The target is a CdiI immunity protein domain-containing protein from Bacteroidota.

Target sequence: MKLSEKYPEEYFNHWIAMFCANNSEFNNDAIIEQIEMYKSFEGEEEFSELKAELNSIIENDDLDKFIEIGKNFGWKEIKTDDLINMTQIIRKE

Starting nanobody, numbered sequentially: DVQLVESGGGLVQPGGSLRLSCAASESIAGINTMAWYRQGPGEQRELVAVINSGGKPLYADSVKGRFTISRDNAKNMVYLLMSNLRPEDTAVYYCNRKTRGPWGQGTQVTVSS

Co-folded model of the target and the binder:
Amino acid sequence: MKLSEKYPEEYFNHWIAMFCANNSEFNNDAIIEQIEMYKSFEGEEEFSELKAELNSIIENDDLDKFIEIGKNFGWKEIKTDDLINMTQIIRKE
Amino acid sequence: DVQLVESGGGLVQPGGSLRLSCAASESIAGINTMAWYRQGPGEQRELVAVINSGGKPLYADSVKGRFTISRDNAKNMVYLLMSNLRPEDTAVYYCNRKTRGPWGQGTQVTVSS
């Protein structure tokens, strides 16, 4: 059983927690920097699982899940446009 | 699931130090990332530090230079050494395998003069 099957949104929860720990704004440079750090720290396979999780959430039109996740980890307010931009950057990498 | 029990919290004056411990019910040797989170009064839970299987740590900006995360796979323990504590470090501290539920009871750290 994959971790995502047992703990849905686990990869995105971790990503958001790491992002909010070191960033106060939705900044493209900050997102790109965190992608490089994430790959180095967690590994390429973990990053691929993050992308797969995000693709699934977007394909199922579950954007409200992203907003709720961000609120749980000290992310103040997430606008839909910011979230879409972040996921598009993650998916390209 | 691995059960995680936090301990080592207490009341400390600003500038003081504490070491938090996280005891795992099963081996953590095969677990990549272990993490410490905290939740202050009326606040959301925030990441404090993470440590991967290779022992490489990462820290939130708010605690860099003051906190040290470590892991002892032989003892199934994760530690958070906190130095130069500030009132804003007051929170319940939790350990977890990234963000997996369920969360434990945590250990209260109170920094007050």

Every structure and binding effect here is predicted, and none is measured.

We begin in the binder's CDR2 with I51F and N52E. Ile51 grazes the target's Phe41, while Asn52 rests against it and hydrogen-bonds to its backbone. This mutant is predicted to engage the target far less strongly than the starting design. No reliable pose emerges, perhaps because glutamate cannot donate a hydrogen bond and brings negative charge near the target's Glu42.

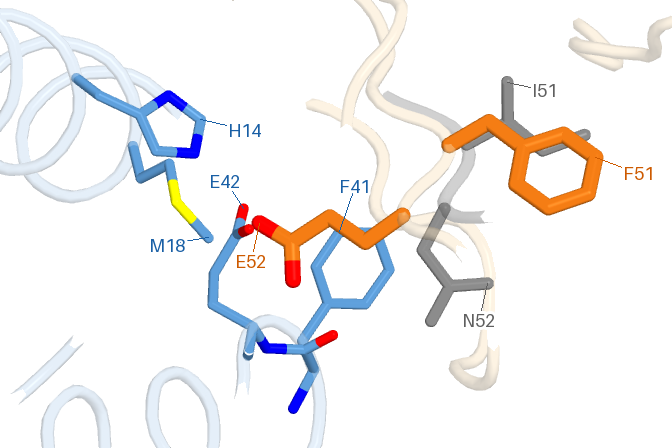
N52E and I51F overlaid on the earlier pose near target Phe41 and Glu42, with old side chains gray, new ones orange and target residues blue. Dashes in these pictures mark polar contacts in a single prediction; the text goes by what most predictions agree on, which may be fewer bonds.

Next come L58T and R100E. Leu58, in CDR2, lies against the target's Met37 and Phe41; Arg100, in CDR3, touches its Leu3 and Tyr7 and forms a salt bridge with its Glu10. The pair strongly disfavors binding in the prediction, leaving no dependable pose. Repulsion from Glu10 is plausible, though threonine may also fit poorly.

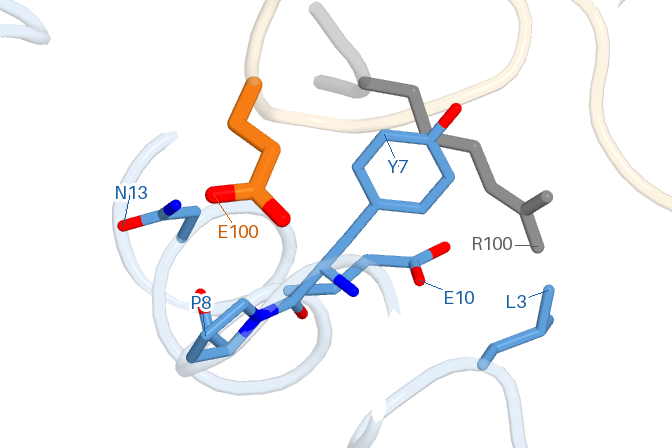
R100E overlaid on the earlier pose near target Leu3, Tyr7 and Glu10.

Now take V50P and K98R. Val50, in CDR2, touches the target's Phe41, and Lys98, in CDR3, lies against its His14 and makes salt bridges with its Glu42 and Glu46. With these introduced, predicted affinity rises, making this the best design so far. Both carry forward. Pro50 keeps the Phe41 contact, while Arg98 retains lysine's partners and adds a bridge to the target's Glu10. Arginine's broad charged tip probably suits this acidic patch, although proline may share the credit.

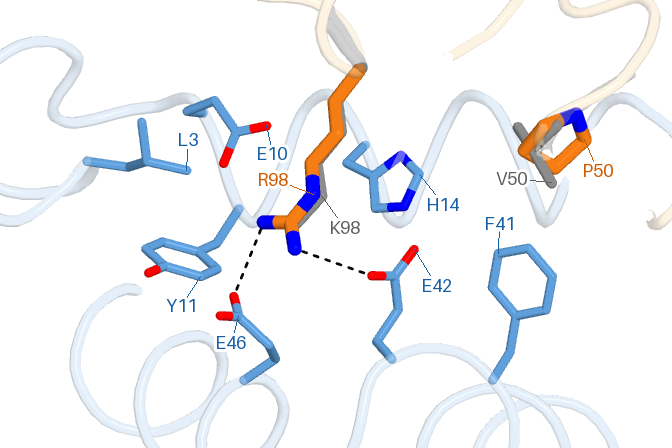
K98R and V50P with target Glu10, His14, Phe41, Glu42 and Glu46.

L58V and R98H alter the leucine beside the target's Met37 and Phe41 and the arginine among its glutamates. The predicted outcome is a large loss of binding against the best design so far. The pose is uncertain. Histidine, shorter and mostly neutral, probably cannot match arginine's reach and charge, but valine may contribute.

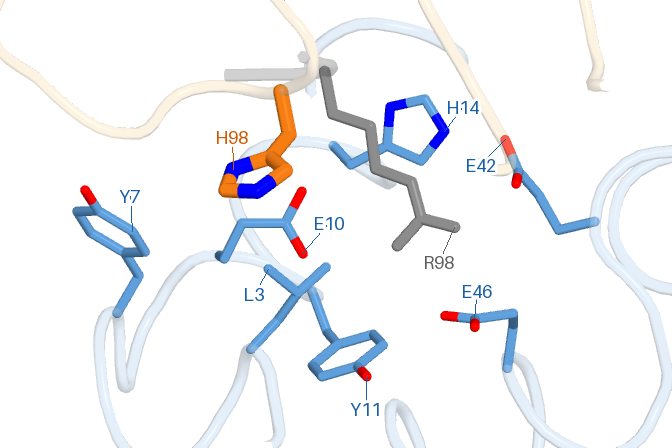
R98H overlaid on the earlier pose near target Glu10, Glu42 and Glu46.

R98G removes that same arginine side chain, and T99Y replaces its CDR3 neighbor, which touches the target's Asn13 and Phe73. This mutant is expected to engage less strongly than the best design so far. Gly98 only brushes the target, while Tyr99 meets its Ile69 and Phe73 and hydrogen-bonds to its Asn72. These contacts apparently cannot offset the missing salt bridges.

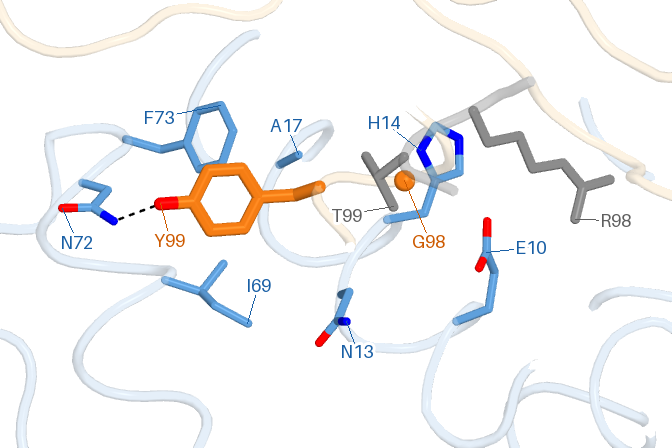
R98G and T99Y with target Glu10, Ile69, Asn72 and Phe73.

I51V accompanies R98H, changing a residue that skims the target's Phe41 along with the salt-bridging arginine. Together they are predicted to disfavor binding sharply, and no convincing pose appears. Since trimming a peripheral isoleucine is a mild change, histidine is the likelier cause.

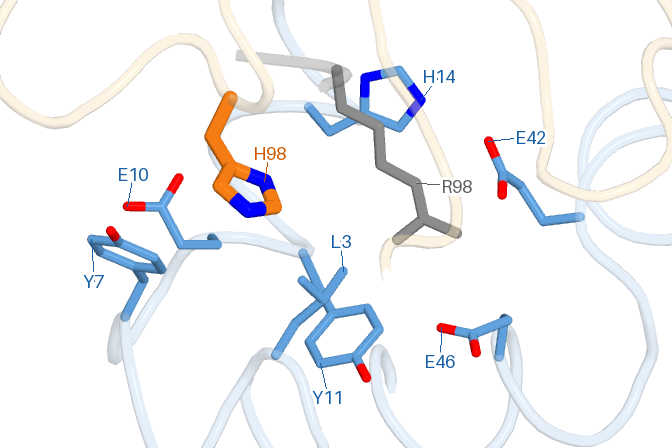
R98H with target Glu10, His14, Glu42 and Glu46.

Consider T33N and N52R. Thr33, in CDR1, hydrogen-bonds to the target's Glu42, and Asn52 to the backbone of its Phe41. With both introduced, computed affinity falls steeply. Without a trustworthy pose, we can only suspect that the new side chains miss the geometry of these short hydrogen bonds.

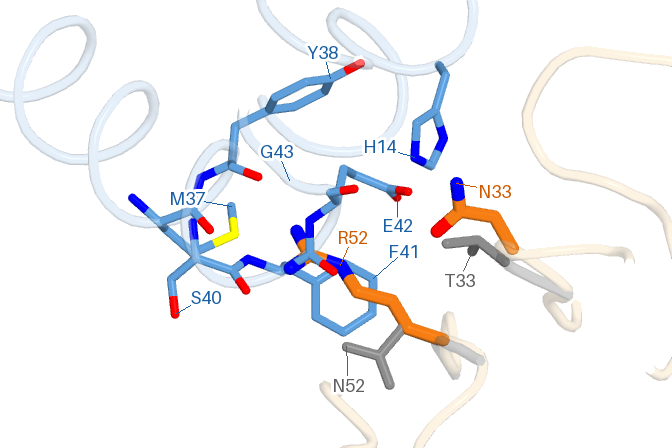
T33N and N52R overlaid on the earlier pose near target Phe41 and Glu42.

P57A changes a CDR2 proline that hardly reaches the target's Phe41, and R98V replaces the arginine bridging its glutamates. The modelled outcome is a large loss of binding, with the pose unresolved. Valine offers those acids no partner, a likely but unisolated cause.

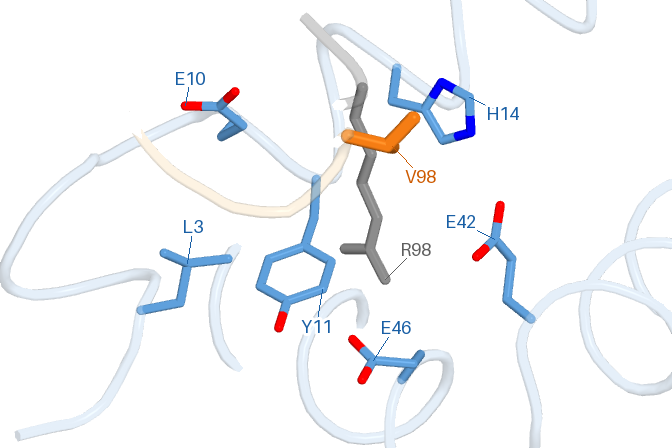
R98V with target Glu10, Glu42 and Glu46.

P57I changes that peripheral proline, and T99S trims the threonine against the target's Asn13 and Phe73. This mutant is predicted to engage more strongly than the best design so far, and both replacements stay. Ile57 and Ser99 keep essentially the old contacts, so these do not explain the gain. Elsewhere, the binder's Leu4 and Glu26 now reach the target's N-terminus, while its Asp1 loses a salt bridge to the target's Lys6.

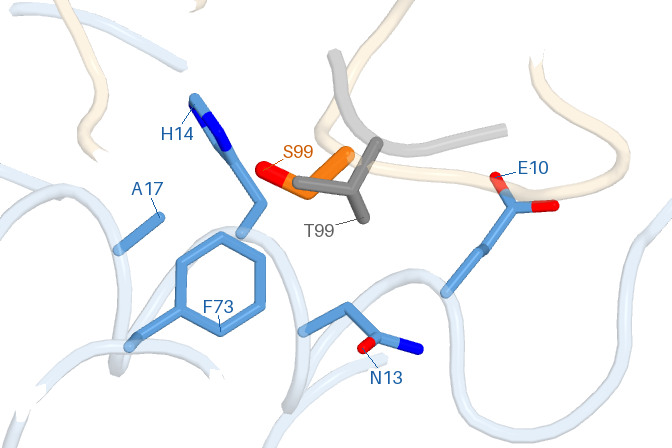
T99S with target Asn13 and Phe73.

Now we try E26L and S99E. Glu26, in CDR1, touches the target's Lys2 and Leu3 and hydrogen-bonds to the latter's backbone; Ser99 meets its Asn13 and Phe73. The pair disfavors predicted binding. Glu99 adds contact with the target's Ala17 and a hydrogen bond to its His14, but Leu26 makes no lasting contact. The binder's Arg45 also loses its backbone bond to the target's Asn72, so the larger glutamate may be shifting the fit.

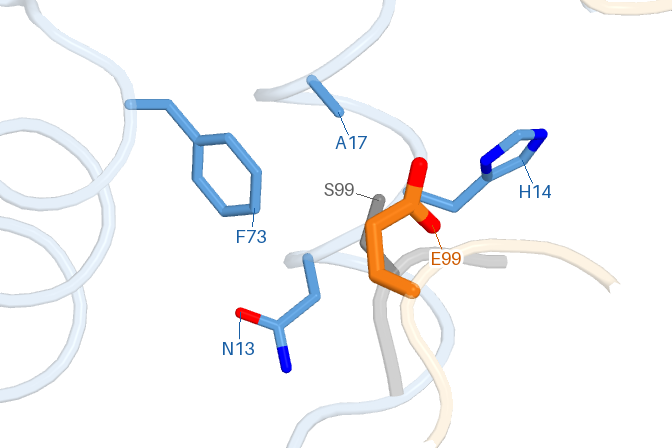
S99E with target Asn13, His14, Ala17 and Phe73.

N32H replaces a CDR1 asparagine hydrogen-bonded to the target's Glu42, and S99I enlarges the serine beside its Asn13 and Phe73. With these introduced, expected affinity drops sharply. Both positions keep their partners, and His32 adds the target's Glu46. The binder's Leu4 and Glu26 lose their contacts, but the size of the drop remains unexplained.

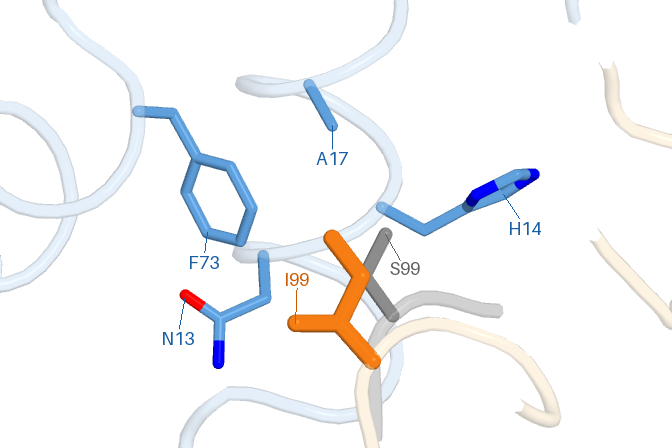
S99I with target Asn13 and Phe73.

N32D and N52I replace the asparagines bonded to the target's Glu42 and Phe41 backbone, respectively. The predicted outcome is a large loss of binding, without a credible pose. Aspartate probably repels Glu42, and isoleucine's side chain cannot hydrogen-bond.

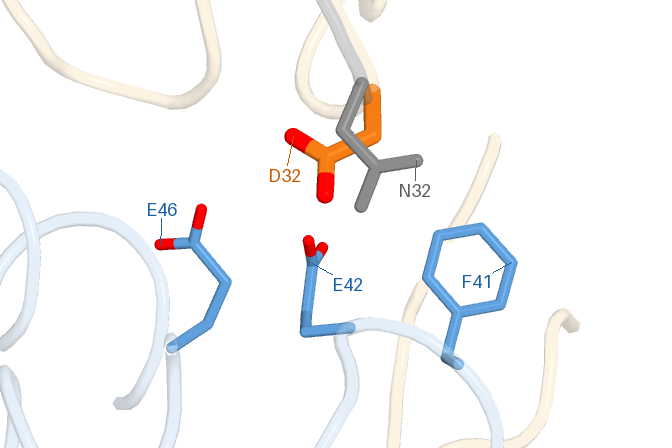
N32D overlaid on the earlier pose near target Glu42 and Glu46.

P50D and N52H change the proline resting on the target's Phe41 and the asparagine bonded to that residue's backbone. This mutant is computed to engage about as strongly as the best design so far, which we keep. His52 touches Phe41 without the hydrogen bond, while Asp50 touches it too and bonds to the target's His14. One bond may compensate for the other, suggesting that Asn52 is not indispensable.

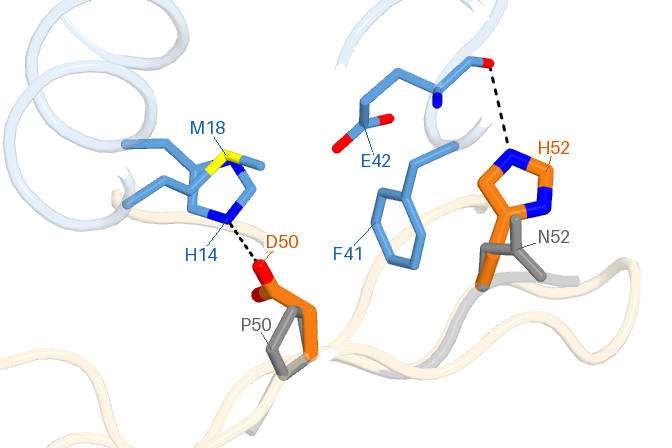
P50D and N52H with target His14 and Phe41.

Next are E26T and R98H. Glu26 contacts the target's Lys2 and Leu3; Arg98 now bridges its Glu10 and Glu46, bonds to its Tyr11 and touches its His14. The pair heavily disfavors modelled binding. Thr26 has no stable partner, and His98 keeps the ring contacts but offers only a hydrogen bond to Glu46 in place of the salt bridges. Lost positive charge is again a likely contributor.

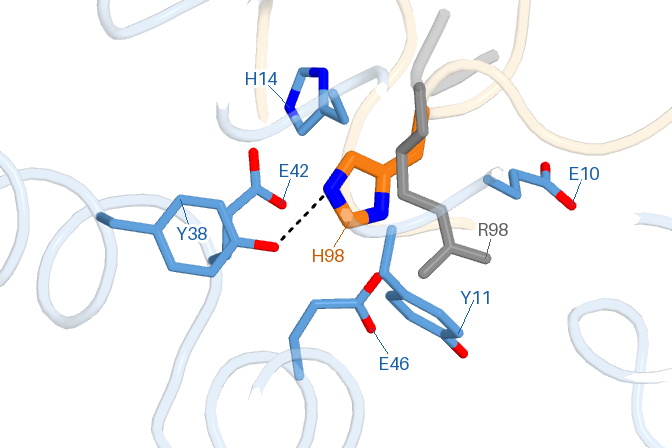
R98H with target Glu10, Tyr11, His14 and Glu46.

Take L58N and R100G. Leu58 lies against the target's Met37 and Phe41, while Arg100 now touches its Tyr7 and bonds to its N-terminal backbone. With these introduced, predicted affinity rises, and both enter the best design so far. Asn58 keeps leucine's contacts and adds a hydrogen bond to the target's Asn22. Gly100 bonds through its backbone to the target's Glu10, while the binder's Leu4 and Glu26 lose contact. Asparagine probably suits the patch's polar edge, and glycine may let CDR3 settle closer; their shares cannot be separated.

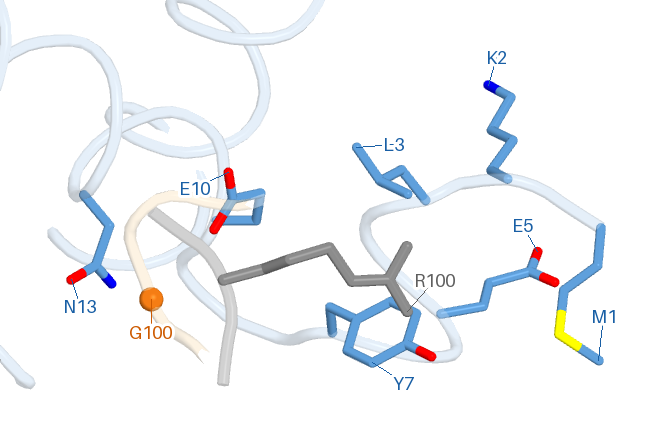
R100G with target Leu3, Tyr7 and Glu10.

K56W replaces a CDR2 lysine that hydrogen-bonds to the target's Ser40 and touches its Phe41. R98W replaces the arginine, now against the target's Tyr7 and Glu10 without salt bridges. The expected outcome is a large loss of binding, with no reliable pose. Bulky rings may crowd the site, and both remove positive charge facing an acidic target.

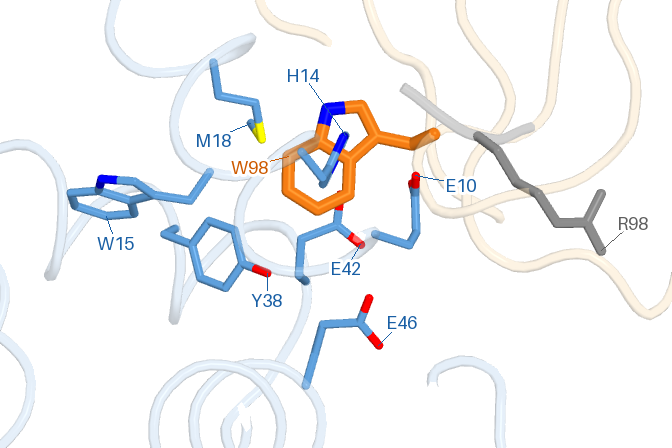
R98W overlaid on the earlier pose near target Glu10, His14 and Glu42.

N32S shortens the asparagine bonded to the target's Glu42, and P50W enlarges the proline against its Phe41. This mutant is predicted to engage far less strongly than the best design so far, and its pose is uncertain. Serine may fall short, or tryptophan may lack room.

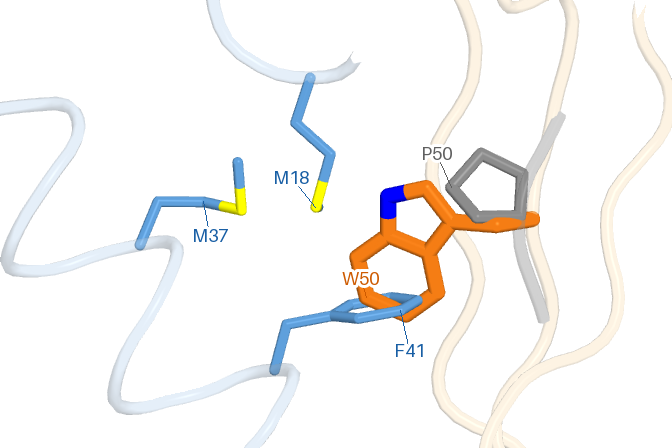
P50W overlaid on the earlier pose near target Met18, Met37 and Phe41.

The overall best carries V50P, P57I, L58N, K98R, T99S and R100G. Its modelled interface is confident, and it is predicted to bind far better than the starting design.

Final sequence: DVQLVESGGGLVQPGGSLRLSCAASESIAGINTMAWYRQGPGEQRELVAPINSGGKINYADSVKGRFTISRDNAKNMVYLLMSNLRPEDTAVYYCNRRSGGPWGQGTQVTVSS

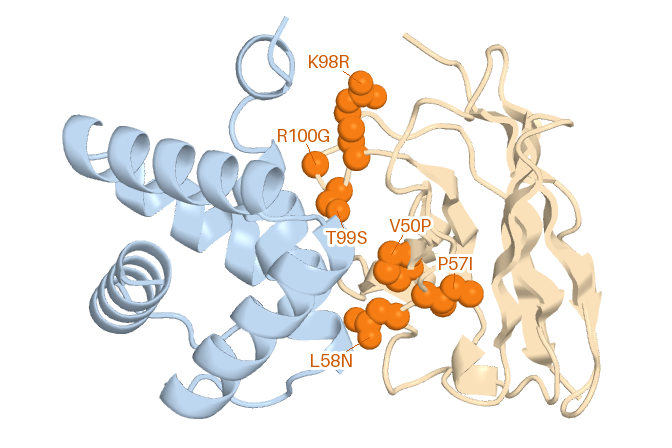
The final complex, with the target pale blue, the binder pale orange and changed side chains as orange spheres.

So what does this target want? The predictions favor surrounding its Phe41 with the binder's compact Pro50, hydrogen-bonding Asn52 and Asn58, and long Lys56, while the binder's Asn32 and Thr33 donate hydrogen bonds to the target's Glu42. The framework contributes too: the binder's Leu47 covers the target's Ala17 and Met18, and its Arg45 and Asp61 make backbone bonds to the target's Asn72 and Ala21, respectively.

In CDR3, the predictions favor a long, positive arginine at 98, although its partners shift, followed by small serine and glycine whose backbones bond to the target's Glu10. They argue against uncharged residues at binder position 98, larger ones at 99, acids at 32, 52 or 100, threonine or valine at 58, and tryptophan at 50 or 56. Because every mutant pairs replacements, each preference remains an inference.